Designing a minibinder against a Bacteroidota lysine--tRNA ligase

This site poses a problem of mixed chemistry. Its strands carry aromatic rings and a methionine alongside lysine and arginine, with polar loops at the edges. A binder has to cover the nonpolar surface while accommodating the charges beside it. The target is lysine--tRNA ligase from Bacteroidota, possibly just one domain of it. Every structure and binding effect described here is computed rather than measured.

Target sequence: MSTVLSEQEQLRRQAMQSLLDMGIDPFPANEFVVNAHAADILENYDRDKLNYKNITIAGRIMSRRVMGSASFFEIQDSTGRIQAYIKRDDVCPDENKDLYNVVFKKLLDIGDIVGIKGYVFTTQTEAIAVHVEEFTVLSKSLRPLPVVKSAEGKNF

Starting binder, 85 residues: QKVEVEVEGNKLKITVGNKVFEKEYDDLEDLKGDIIYYLDVGPEEFHKHMFDNEETKKAFEEYKDDEEIIEKILEKFREVLKKLQ

The binder meets the site mainly through its first two helices. Each variant makes one swap in the template, the best design so far, and is compared with it.

1. p.Asp52Ser gives a better predicted binder. In the binder's second helix, Asp52 lies near the target's Asp89, whereas serine makes no lasting target contact. Relief of like-charge repulsion probably explains the gain, which comes even though binder Asp34 loses its hydrogen bond to target Ser69. This variant becomes the template.

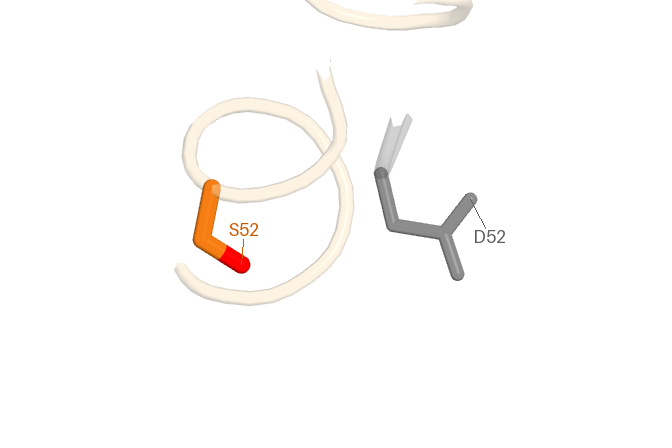
The p.Asp52Ser swap, old binder overlaid on the new pose, with the old side chain gray, the new one orange and no target residue (blue in close-ups) near enough to draw. Only one of the repeated predictions is pictured each time, with dashes for its possible hydrogen bonds; the description keeps to bonds found in a majority of the models.

2. With p.Val41Leu, the design is a far poorer predicted binder. Val41, in the first helix, rests against target Tyr85 and Phe121. Leucine is also hydrophobic, yet no reliable pose emerges, suggesting that its longer side chain does not fit against these rings.

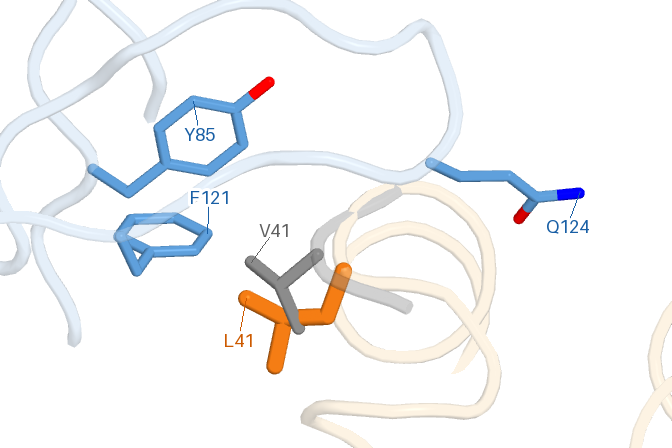
The p.Val41Leu swap with target Tyr85, Phe121 and Gln124.

3. p.Gly33Met makes a far poorer predicted binder. Gly33, also in the first helix, only grazes target Met67 and Ala70. With methionine the complex cannot be modelled with confidence, perhaps because the helix passes too close to the target to admit a long side chain.

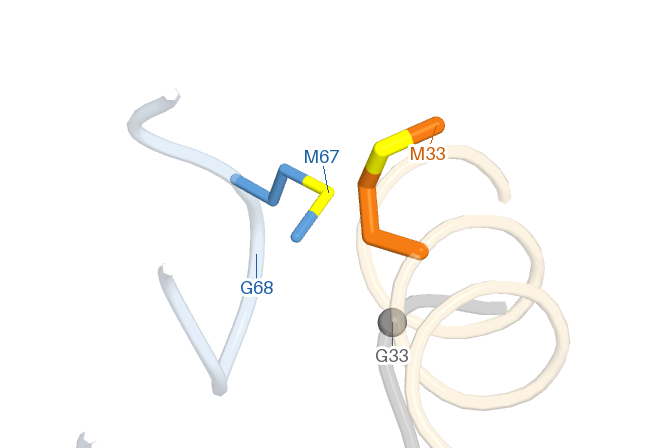
The p.Gly33Met swap with target Met67 and Gly68.

4. Next is p.Gly42Thr, a far poorer predicted binder. Gly42 sits in the loop between the first two helices, brushing target Gln124, and the variant has no dependable placement. So light a contact explains little; the turn may need a backbone shape that glycine adopts more easily than branched threonine.

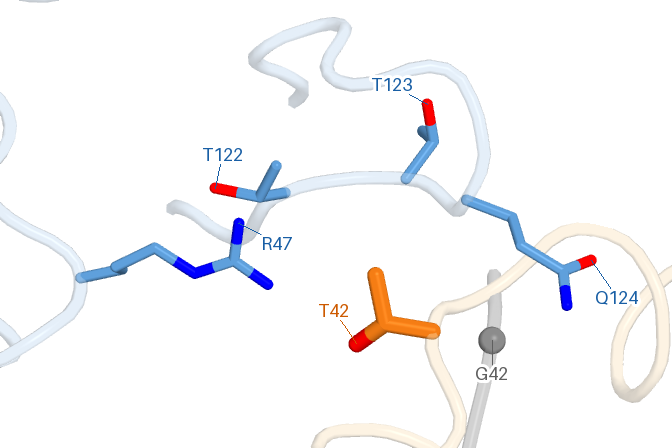
The p.Gly42Thr swap with target Arg47, Thr122, Thr123 and Gln124.

5. The p.Leu39Tyr variant is a poorer predicted binder. At this first-helix position, leucine and tyrosine alike only skim target Gln124. The ring gains no new partner, and the contacts do not explain the decline.

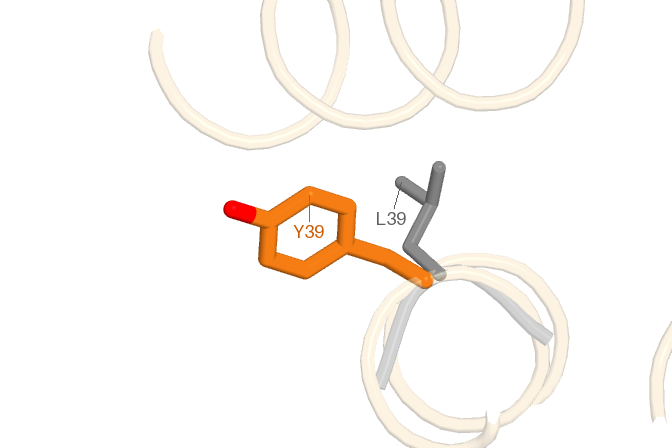
The p.Leu39Tyr swap, with no target residue close enough to draw.

6. p.Pro43Gln yields an essentially unchanged predicted binder. At the start of the second helix, either residue makes only glancing contact with target Gln124. Binder Asp40 settles against target Tyr85 without evident benefit, and the template keeps its proline.

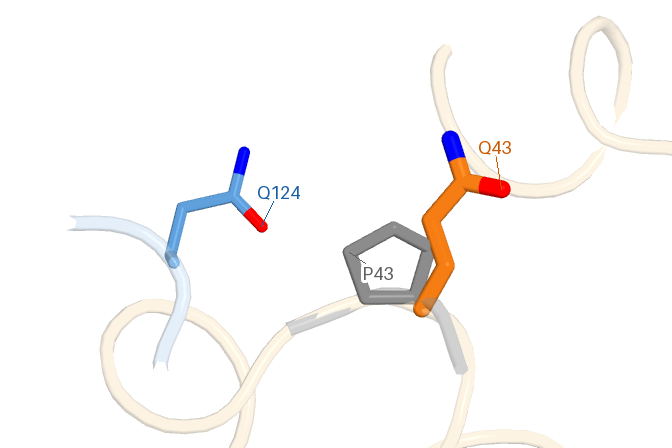
The p.Pro43Gln swap with target Gln124.

7. Making p.Tyr37Thr produces a far poorer predicted binder. From the first helix, Tyr37 lies across target Ala70, Tyr85 and Lys87 and hydrogen-bonds to target His131. With threonine, no trustworthy pose is found. It keeps a hydroxyl but presumably lacks the reach and broad surface to span these residues.

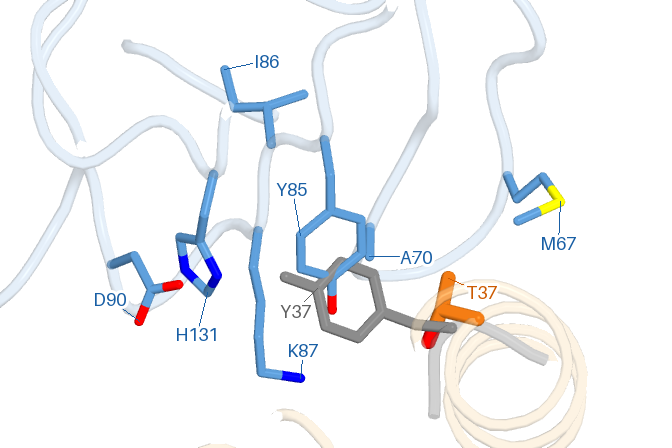
The p.Tyr37Thr swap with target residues including Ala70, Tyr85, Lys87 and His131.

8. p.Asp30Trp is a far poorer predicted binder. In the template, Asp30 of the first helix nestles against target Ser69, hydrogen-bonds to its backbone and forms a salt bridge with target Arg88. Tryptophan leaves the placement uncertain, plausibly because a bulky, uncharged ring cannot stand in for a compact carboxylate.

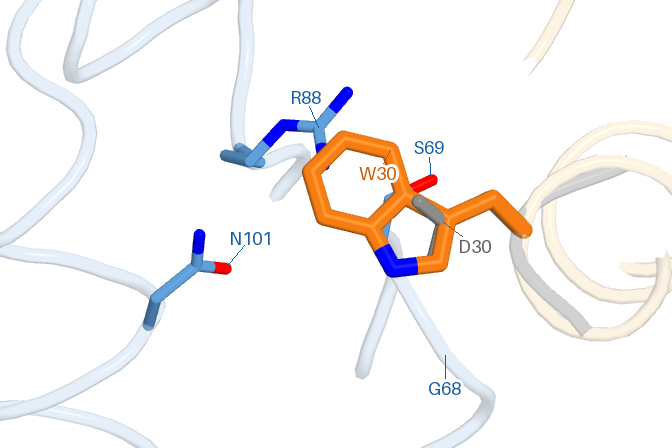
The p.Asp30Trp variant overlaid on the earlier pose, with target Gly68, Ser69, Arg88 and Asn101.

9. From p.Val41His comes a far poorer predicted binder. Valine's contact with target Tyr85 and Phe121 gives way to an unresolved pose. Histidine and leucine differ in polarity but are both larger than valine, pointing to crowding as the shared problem.

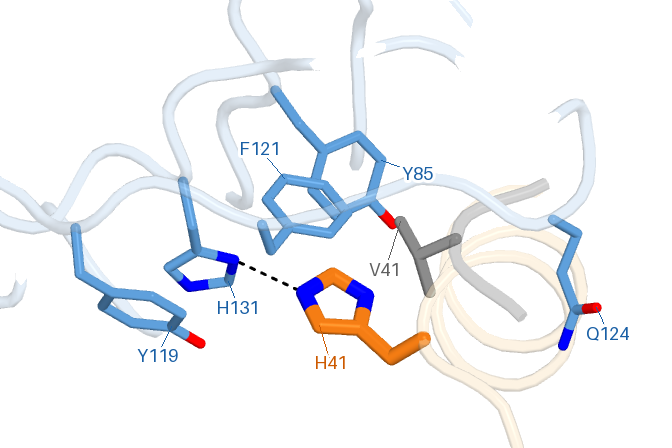
The p.Val41His swap with target residues including Tyr85, Phe121 and His131.

10. p.Asp40Glu gives a better predicted binder. Near the end of the first helix, Asp40 makes a backbone-to-backbone hydrogen bond with target Gln124. Glutamate keeps it, adds a salt bridge to target Arg65, and both leans on and hydrogen-bonds to target Tyr85. Binder Tyr37 also gains contact with target Met67. The extra methylene seems to bring the charge within reach of the arginine. The template now carries Ser52 and Glu40.

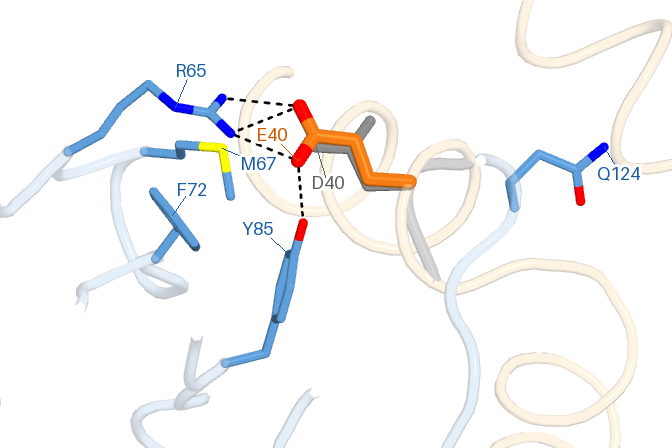
The p.Asp40Glu swap with target Arg65, Met67, Phe72, Tyr85 and Gln124.

11. With p.Val41Ala, the design is a far better predicted binder. Alanine still touches target Tyr85 and Phe121, but its neighbours adjust: binder Tyr37 and Glu40 now meet target Phe72, and binder Tyr38 lies against target Lys87. Tyr37 gives up target Met67, and Glu40 loses its hydrogen bond to target Tyr85. The smaller side chain probably lets the helix seat more snugly, consistent with the leucine and histidine results. Ala41 joins the template.

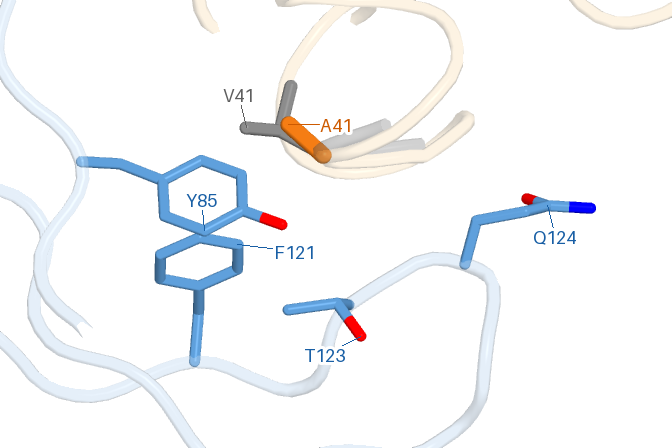
The p.Val41Ala swap with target Tyr85, Phe121, Thr123 and Gln124.

12. The p.Glu40Tyr variant is a far poorer predicted binder. Glu40 pairs with target Arg65, rests on target Phe72 and bonds to the backbone of target Gln124. Tyrosine yields no convincing pose. Despite the aromatic surroundings, losing the charge or adding a rigid ring appears costly.

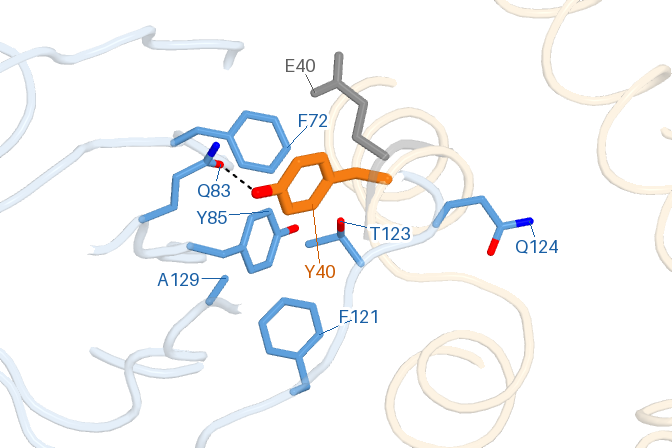
The p.Glu40Tyr swap with target residues including Phe72, Tyr85, Phe121 and Gln124.

13. p.Tyr37Ser makes a far poorer predicted binder. Tyr37 now covers target Ala70, Phe72, Tyr85 and Lys87, while serine reaches only Tyr85, touching and hydrogen-bonding to it. Binder Tyr38 also loses its hold on target Lys87, and binder Asp26 its salt bridge to target Arg88. The new hydrogen bond apparently cannot repay the loss of the ring.

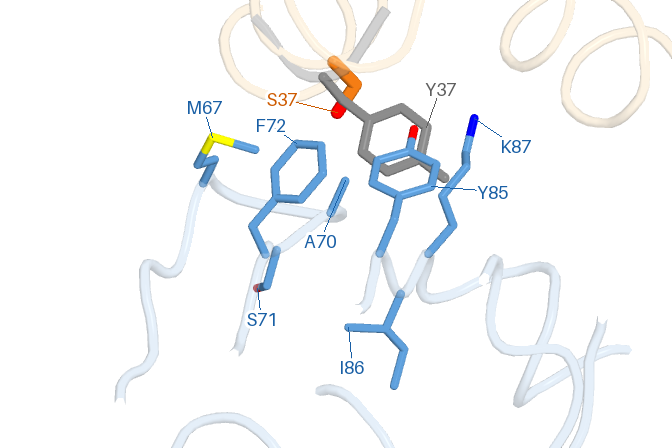
The p.Tyr37Ser swap with target residues including Ala70, Phe72, Tyr85 and Lys87.

14. From p.Glu40Pro comes a poorer predicted binder. Proline retains a backbone hydrogen bond to target Gln124 but loses glutamate's links to target Arg65 and Phe72, and the pose shifts. Binder Ile36 leaves target Met67, and binder Tyr37 trades target Ala70 and Tyr85 for Met67. Binder Tyr38 picks up target Tyr85, and the backbone of binder Leu39 bonds to target Gln124. These gains seem not to offset the lost salt bridge and displaced helix.

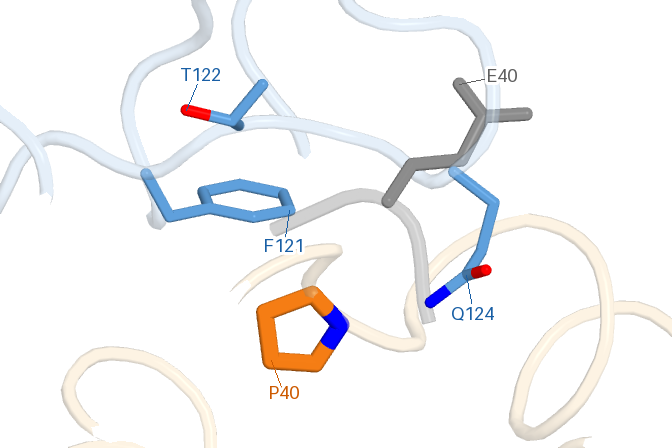
The p.Glu40Pro swap, old binder overlaid on the new pose, with target Phe121, Thr122 and Gln124.

15. p.Tyr37His is a far poorer predicted binder. Where tyrosine spans target Ala70, Phe72, Tyr85 and Lys87, histidine supports no credible pose. Together with threonine and serine, this suggests that the patch needs a large, mostly nonpolar surface, which a smaller polar ring cannot supply.

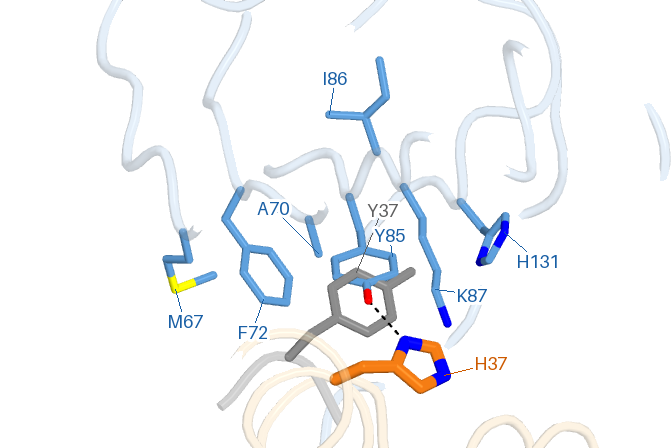
The p.Tyr37His swap with target residues including Ala70, Phe72, Tyr85 and Lys87.

16. Making p.Asp30Glu produces a far poorer predicted binder. In this template, Asp30 sits against target Ser69 and hydrogen-bonds to its backbone. Glutamate loses that grip and instead forms a salt bridge with target Arg88. As with tryptophan, a larger side chain seems unable to fit the loop, even when the charge is preserved.

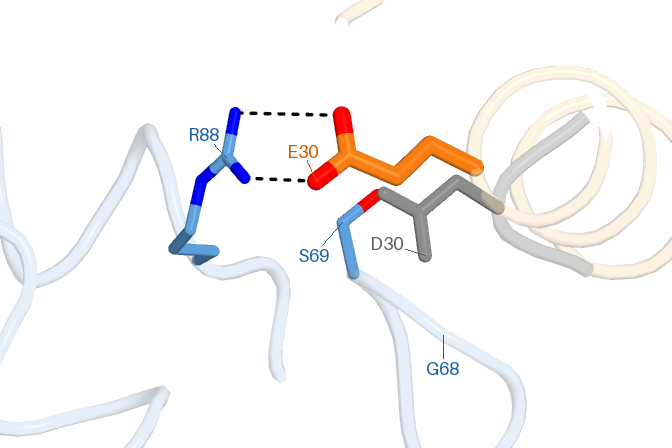
The p.Asp30Glu swap with target Gly68, Ser69 and Arg88.

The best design overall is variant 11, carrying p.Asp52Ser, p.Asp40Glu and p.Val41Ala. It is a far better predicted binder than the starting design, and its interface is modelled with confidence.

Final sequence: QKVEVEVEGNKLKITVGNKVFEKEYDDLEDLKGDIIYYLEAGPEEFHKHMFSNEETKKAFEEYKDDEEIIEKILEKFREVLKKLQ

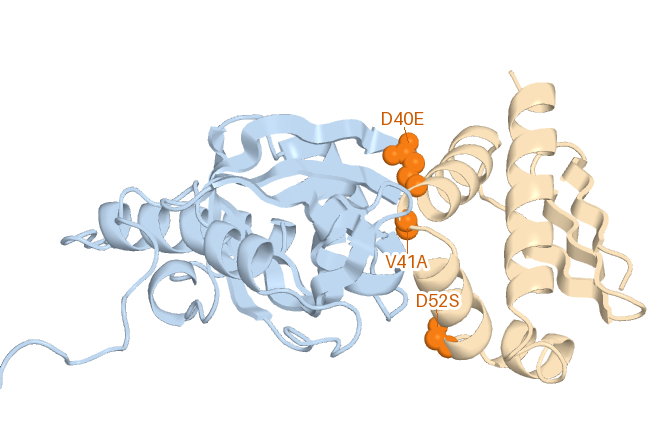
The whole final complex, with the target pale blue, the binder pale orange and the side chains that differ from the start as orange spheres.

For this target, the predictions favor a closely seated first helix. Its core is a large aromatic, Tyr37, across target Ala70, Phe72, Tyr85 and Lys87, and a very small side chain, Ala41, against target Tyr85 and Phe121. Acid length matters: position 40 favors glutamate, which reaches target Arg65, while position 30 favors aspartate, which fits against target Ser69.

Other binder contacts support this core in the model but go untested. Asp26, Asp34 and Glu44 pair with target Arg88, Lys87 and Arg47, respectively. Ile36 rests on target Met67, Tyr38 engages target Lys87, and Glu45 hydrogen-bonds to target Tyr119 and His131.

The predictions also favor keeping binder Gly33, Leu39 and Gly42, with a neutral serine at 52. They argue against added bulk at binder positions 30, 33 and 41, smaller polar residues at 37, tyrosine or proline at 40, and a negative charge near target Asp89.